User: How does a small binder grip a helical surface where greasy leucines and methionines lie among charged side chains? My target is a Lacal_2735 family protein from Bacteroides, possibly one domain of it.

Target: MKKITEMYKELLKKRLERKKQELSAVEESINMGGVAAVEKKKYIELKAVINELESIIDMAETMFEKDE

Starting 82-residue minibinder: SKRKKLVAEILRAQKSKMSELLEKKKADGDDDSETVSILRSLVDIVGDKAEEKLEKGEMSDEKIVRYAKTLYRGILPLLTNN

In silico complex, binder last:
């Protein structure tokens, strides 16, 4: 039986992977000479979301360590 | 124990706010998904774990509040999974 805390980490990691894929697409567009203003805003936003998700996942691993 | 009571009130407020937001999101959608069920249970688990840490004194009060807040912040975006 899978624990609720493990399911939460899985959901977070799935979202993180999706955001990394979105970031990769933005980086490719920029490398192909895309307009810096619009793509730069998306890049900054995605980097912030990814950073936050990584922090949340780390906290989940830390806080739930003993229950696993 | 005045400090522990204050911290417990902060943790309770965090938990109550998340529970309210989750119920509002569920009410706006007709989908009774497994994800909503998992996250609803998680709100309680985070709160219980934070109060356990507060009682044991193994972690600073500031860190306990920050950990709970951080874990709660991951919940709502999972419901808007786009």

Advisor: It has to cover the nonpolar patch without stranding charges away from water. All structures and outcomes here are computed predictions, not measurements.

Initially, the binder's second helix lays Ile38 and Leu42 against target Ile4 and its neighbours. On the third helix, Leu71 meets target Met59, Ala60, Met63 and Phe64, while Leu78 meets target Tyr8, Leu11, Leu12 and Arg15.

User: Do the binder mutations Arg66Met, Tyr67Ile and Arg73His reduce its hold?

Advisor: Yes, the predicted hold is greatly reduced. On the third helix, Tyr67 covers target Met59, Thr62 and Met63, whereas Ile67 reaches only Met63. His73 trades a salt bridge with target Glu52 for contact with Ile56. Met66 gains target Met59, apparently too little compensation. The starting design remains the baseline, the best so far.

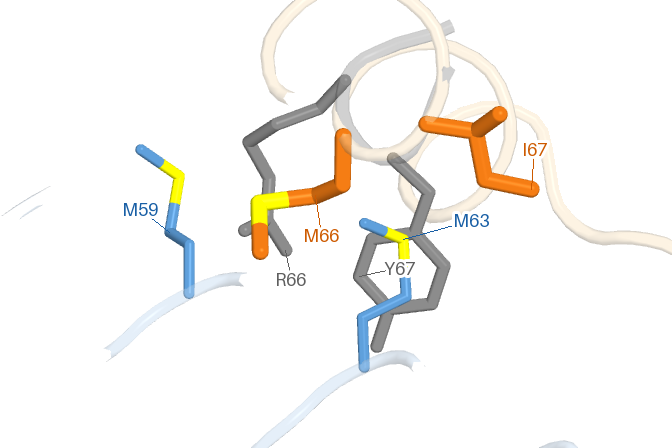
Tyr67Ile and Arg66Met near target Met59 and Met63, with the old binder overlaid on the new pose, old side chains gray, new ones orange and target residues blue. Throughout, dashed lines are the polar contacts of just the one model drawn; some don't hold up in repeat predictions, and the text doesn't count them.

User: Following Ile38Val and Asn82Gln, how does the variant compare with the baseline?

Advisor: It is predicted to bind comparably. The shorter Val38 draws away from target Ile4 and Met7, while terminal Gln82 gains backbone hydrogen bonds with target Arg15 and Lys19. These effects may cancel, and neither mutation is kept.

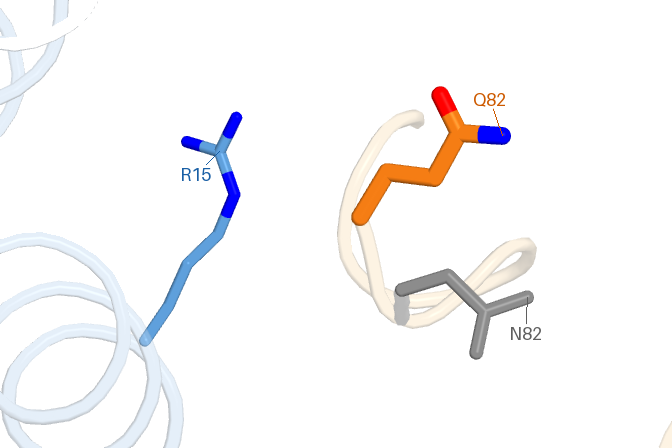
Asn82Gln beside target Arg15.

User: After Lys49Gly and Asn81Met, is binding more or less avid?

Advisor: Much less avid, by prediction. Binder Lys49 rests on target Met63 and pairs with Asp67. Glycine gives up both interactions and may also loosen the second helix. In the tail, Met81 only grazes the target.

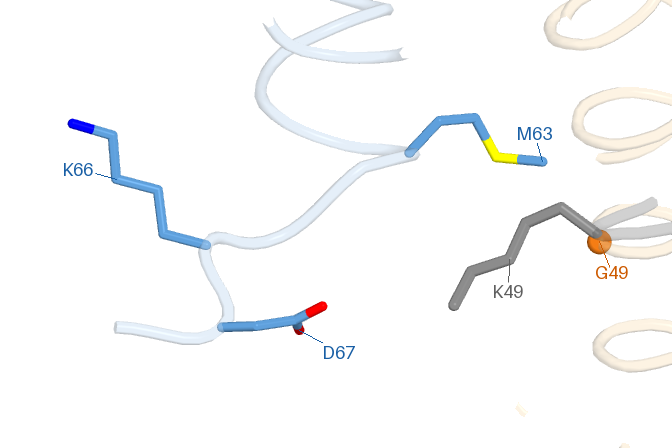
Lys49Gly near target Met63, Lys66 and Asp67.

User: Do Lys2Asn and Pro77Glu weaken the hold?

Advisor: No, the modelled hold becomes firmer, and both join the baseline. Binder Pro77 simply leans on target Arg15, while glutamate adds a salt bridge and a backbone hydrogen bond. Removing proline may also relax the third helix. Binder position 2 has no lasting contact either way, so 77 is the likelier contributor, though it is not tested alone.

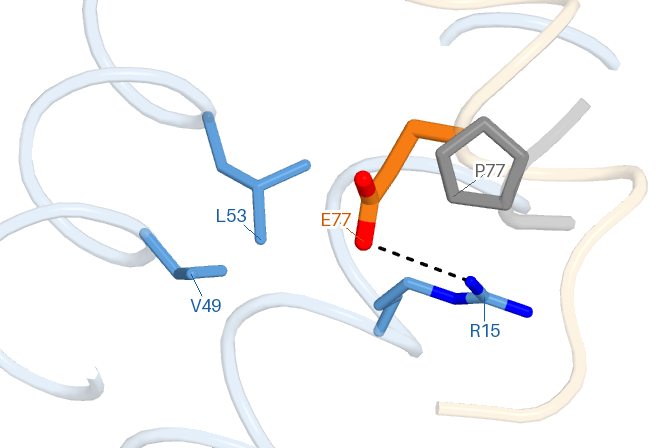
Pro77Glu near target Arg15, Val49 and Leu53.

User: How does the variant with Val46Ser and Leu78Pro compare?

Advisor: Its predicted binding is far worse, with no reliable placement on the target. Binder Val46 only brushes target Phe64, but Leu78 covers target Tyr8, Leu11 and Leu12. Proline plausibly removes that cover and distorts the helix.

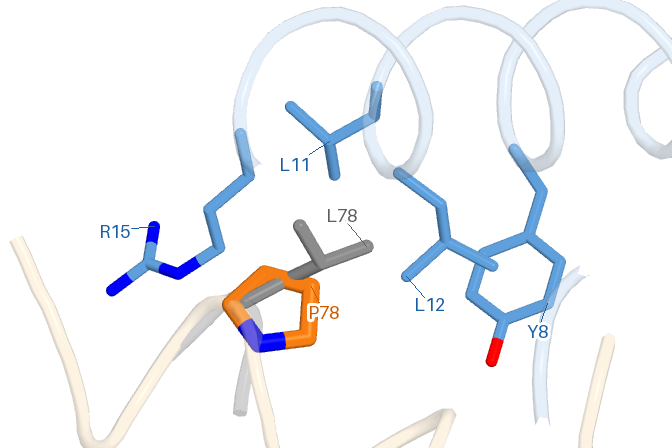
Leu78Pro near target Tyr8, Leu11, Leu12 and Arg15.

User: With Glu77Val and Leu78Gly, does it bind more or less avidly?

Advisor: Far less avidly, the prediction suggests. Val77 loses the salt bridge and hydrogen bond to target Arg15, and Gly78 has no side chain to fill the leucine's place. Binder Leu79 picks up target Leu11, seemingly a poor substitute.

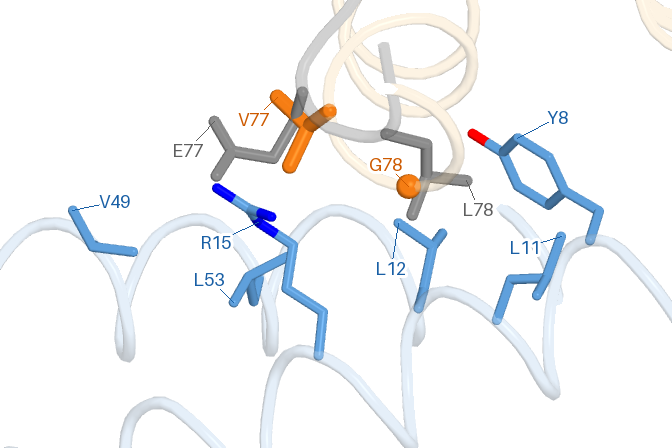
Leu78Gly and Glu77Val near target Tyr8, Leu11, Leu12 and Arg15.

User: Do Leu71Phe and Gly74Ile loosen the grip?

Advisor: Yes, the predicted grip is much weaker, and no dependable arrangement emerges. In the baseline, Leu71 nestles among target Tyr8, Met59, Ala60, Met63 and Phe64, while Gly74 skims target Tyr8, Leu12 and Ile56. Added bulk at either position may push the helices apart.

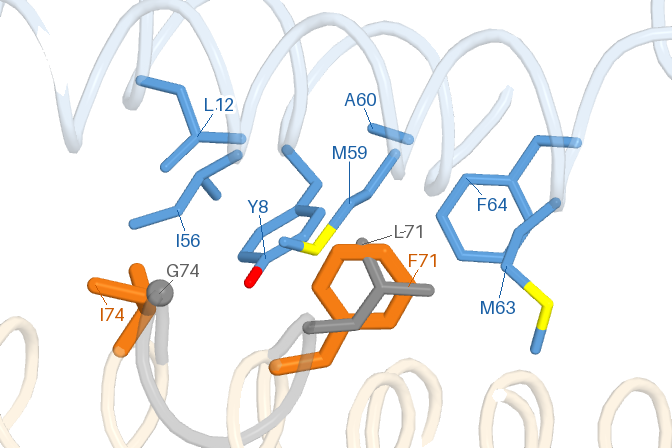
Leu71Phe and Gly74Ile near target Tyr8, Leu12, Ile56, Ala60 and Phe64.

User: Following Met59Trp and Asn81Val, how does binding compare?

Advisor: It is predicted to be better, and both mutations are carried forward. In a binder loop, Trp59 touches target Met63 as the methionine does, perhaps offering a broader surface. Val81 loses the asparagine's faint contact with target Arg15. Elsewhere, binder Leu39 gains target Tyr8 and binder Leu42 gains target Thr5 and Phe64, but other contacts vanish, leaving the cause uncertain.

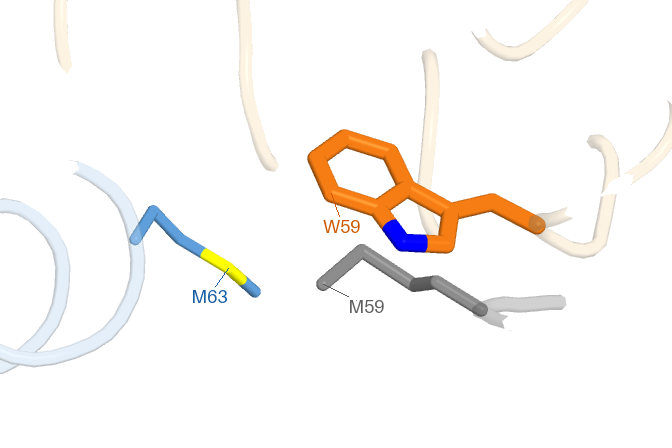
Met59Trp beside target Met63.

User: After Ile38Asn, Lys63Gln and Thr80Ile, is binding more or less avid?

Advisor: Less avid, as modelled. Binder Ile38 spans target Ile4, Met7 and Leu11, while polar asparagine retains only Met7, probably a poorer match for that oily patch. Gln63 loses the lysine's contact with target Met63. Ile80 preserves the backbone hydrogen bond to target Arg15.

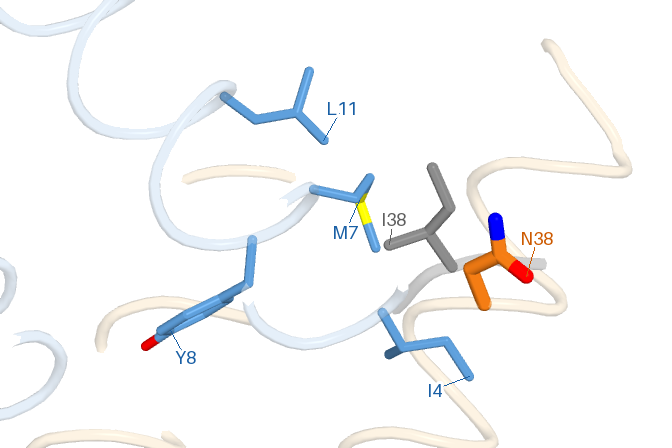
Ile38Asn near target Ile4, Met7, Tyr8 and Leu11.

User: Do Leu76Val and Glu77Ile reduce the hold?

Advisor: Yes, the computed hold drops sharply. Ile77 keeps the backbone bond to target Arg15 and lies against Glu52 and Leu53. It loses the salt bridge, but also removes a negative charge near target Glu52. Binder position 76 makes no stable contact, though valine there might destabilize the helix. The contacts do not clearly explain so large a drop.

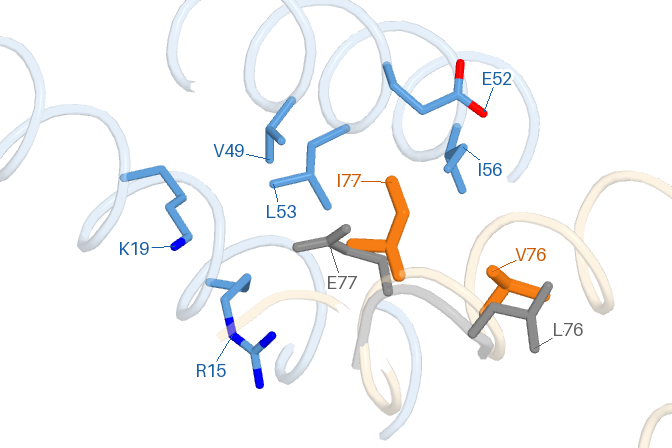
Glu77Ile and Leu76Val with target Arg15, Val49, Glu52 and Leu53.

User: How do Arg66Leu, Thr70Val and Thr80Tyr fare against the baseline?

Advisor: Predicted binding is far worse. Leu66 adds contact with target Thr62 and Met63. Binder position 70 leaves target Ile56 for Tyr8, Ala60, Met63 and Phe64, the usual surroundings of binder Leu71, which suggests the third helix slips. Leu71 loses its backbone bond to target Tyr8, and Tyr80 loses the one to target Arg15. New nonpolar contacts need not help if they displace existing ones.

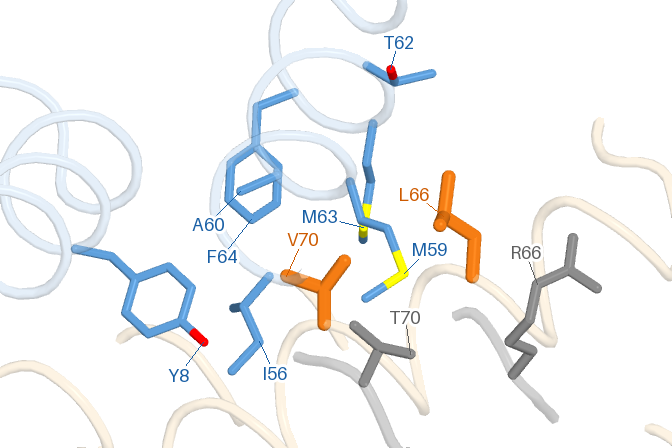
Thr70Val and Arg66Leu near target Tyr8, Ile56, Met59, Met63 and Phe64.

User: After Ile38Val, Arg66Lys and Asn82Gln, does it bind more or less avidly?

Advisor: Apparently neither; predicted binding is about the same, so the baseline stays. Val38 keeps target Ile4 and Met7 but misses Leu11, and Lys66 rests on target Met59 as arginine does. Gln82 loses a backbone bond to target Lys19. These conservative swaps seem tolerated.

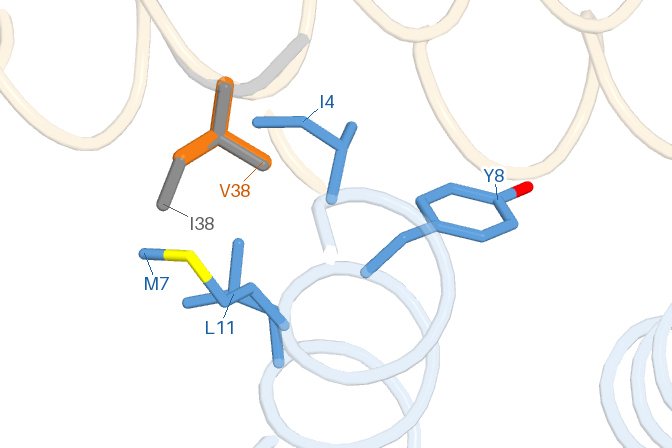
Ile38Val near target Ile4, Met7, Tyr8 and Leu11.

User: Do Leu42Ile, Ile45Leu and Glu77Ile weaken the hold?

Advisor: No, the predicted hold is firmer, and all three enter the baseline. Ile42 keeps target Ile4, Thr5 and Tyr8 but releases Phe64. Leu45 leaves target Ile4, keeps Thr5 and reaches Phe64 and Glu68. Ile77 exchanges its predecessor's salt bridge for wider packing across target Val49, Glu52 and Leu53, retaining the backbone bond to Arg15.

Glu77Ile also appears in the much poorer variant with Leu76Val, so the accompanying mutations evidently matter, and the salt bridge looks dispensable here.

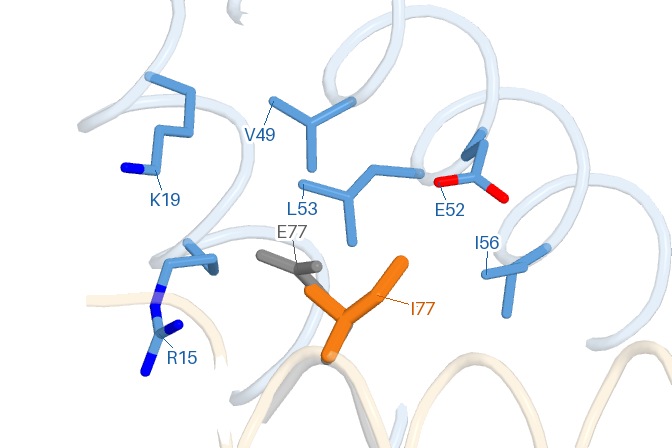
Glu77Ile near target Arg15, Val49, Glu52 and Leu53.

User: Following Val46Trp and Leu71Val, how does the variant compare?

Advisor: It is expected to bind far worse. Val71 keeps the backbone bond to target Tyr8 but loses Met59, Ala60 and Phe64, presumably because it is too short. Trp46 finds no steady partner where valine grazes target Phe64, and neighbouring binder Leu45 loses its packing too.

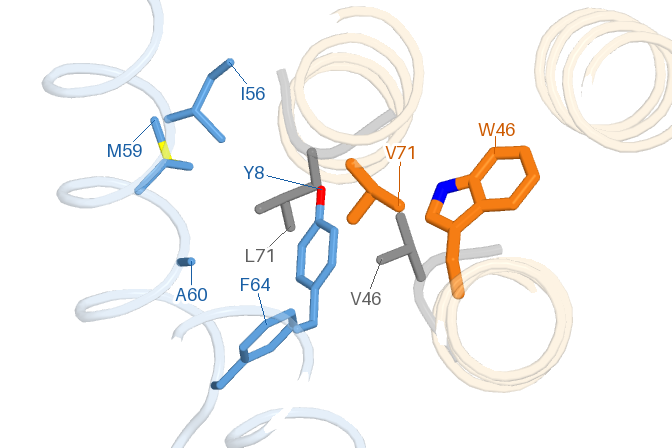
Leu71Val and Val46Trp with target Tyr8, Met59, Ala60 and Phe64.

User: With Arg66Val and Leu78Val, is binding more or less avid?

Advisor: Less avid, by prediction. Val78 still touches target Leu11 and Leu12 and keeps the backbone bond to Arg15, but no longer packs against Tyr8 or Arg15. Val66 scarcely reaches target Met59. Both replacements seem to lack reach.

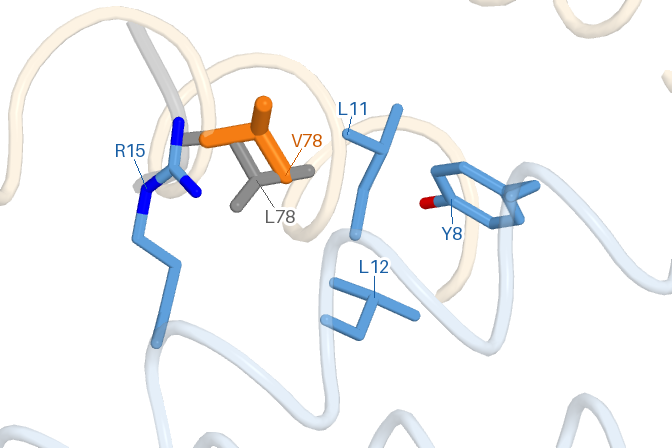
Leu78Val near target Tyr8, Leu11, Leu12 and Arg15.

User: Do Ile38Val, Leu71Ser and Leu78Lys reduce the hold?

Advisor: Yes, the modelled hold is greatly reduced. Ser71 keeps its backbone bond but loses the leucine's nonpolar contacts. Lys78 packs only against target Leu11 and brings positive charge near Arg15. Val38 retains just target Met7, but appears tolerated in earlier variants, so the lost leucines are the likelier cause.

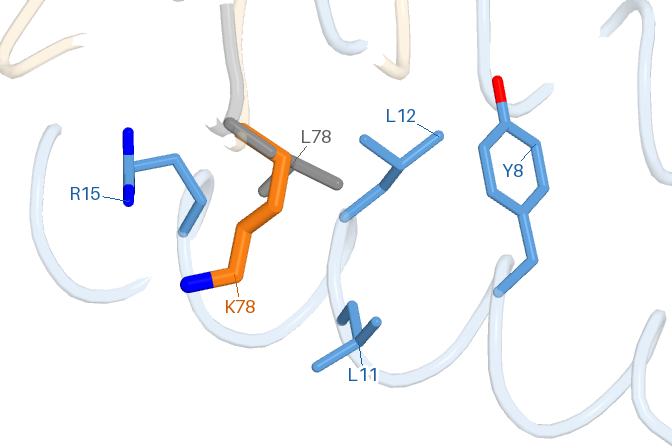
Leu78Lys near target Tyr8, Leu11, Leu12 and Arg15.

User: How does the variant with Ile38Trp and Gly74Ile compare?

Advisor: It binds far worse in the prediction, without a trustworthy docked structure. Tryptophan may crowd target Ile4, Met7 and Leu11, where binder Ile38 sits. Both variants containing Gly74Ile lack a reliable placement, suggesting little room beside target Tyr8, Leu12 and Ile56, although neither isolates that mutation.

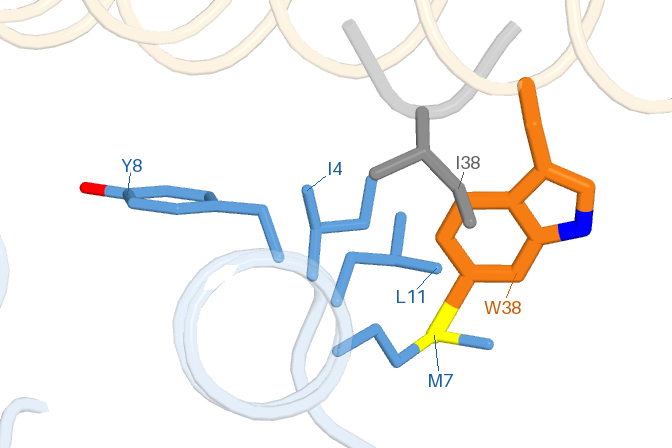
Ile38Trp near target Ile4, Met7, Tyr8 and Leu11.

User: Which design comes out best overall?

Advisor: The one carrying Lys2Asn, Leu42Ile, Ile45Leu, Met59Trp, Pro77Ile (by way of glutamate) and Asn81Val. It is predicted to bind far better than the start, with a confidently modelled interface.

Final sequence: SNRKKLVAEILRAQKSKMSELLEKKKADGDDDSETVSILRSIVDLVGDKAEEKLEKGEWSDEKIVRYAKTLYRGILILLTVN

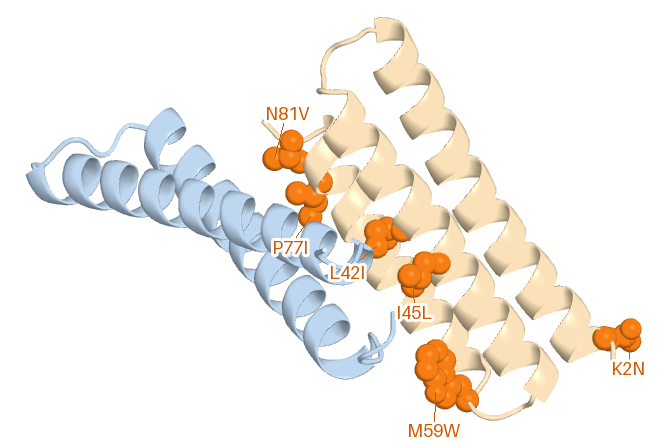
The final complex, with the target pale blue, the binder pale orange and side chains that differ from the start as orange spheres.

User: What does this target want from a binder?

Advisor: The predictions favor two leucine anchors on the binder's third helix: Leu71 against target Met59, Ala60 and Phe64, and Leu78 against target Tyr8, Leu11 and Leu12. Between them, tiny Gly74 appears to allow a close approach, while backbone hydrogen bonds engage target Tyr8 and Arg15.

On the second helix, they favor medium-sized aliphatic side chains at 38, 42 and 45, covering the target from Ile4 to Leu11 and reaching Phe64. Binder Trp59 and Tyr67 supply aromatic cover for target Met63. At the edges, binder Lys49 pairs with target Glu65 and Glu68, and binder Arg73 with target Glu52. Binder position 77 can take glutamate or isoleucine, depending on the accompanying mutations.

Since the mutations come in groups, these individual preferences are inferences. The predictions argue against shortening the anchors or making them polar, adding bulk at binder positions 71 or 74, placing glycine or proline at helical positions that carry packing, and stripping away the positive charges that face the target's acidic edges.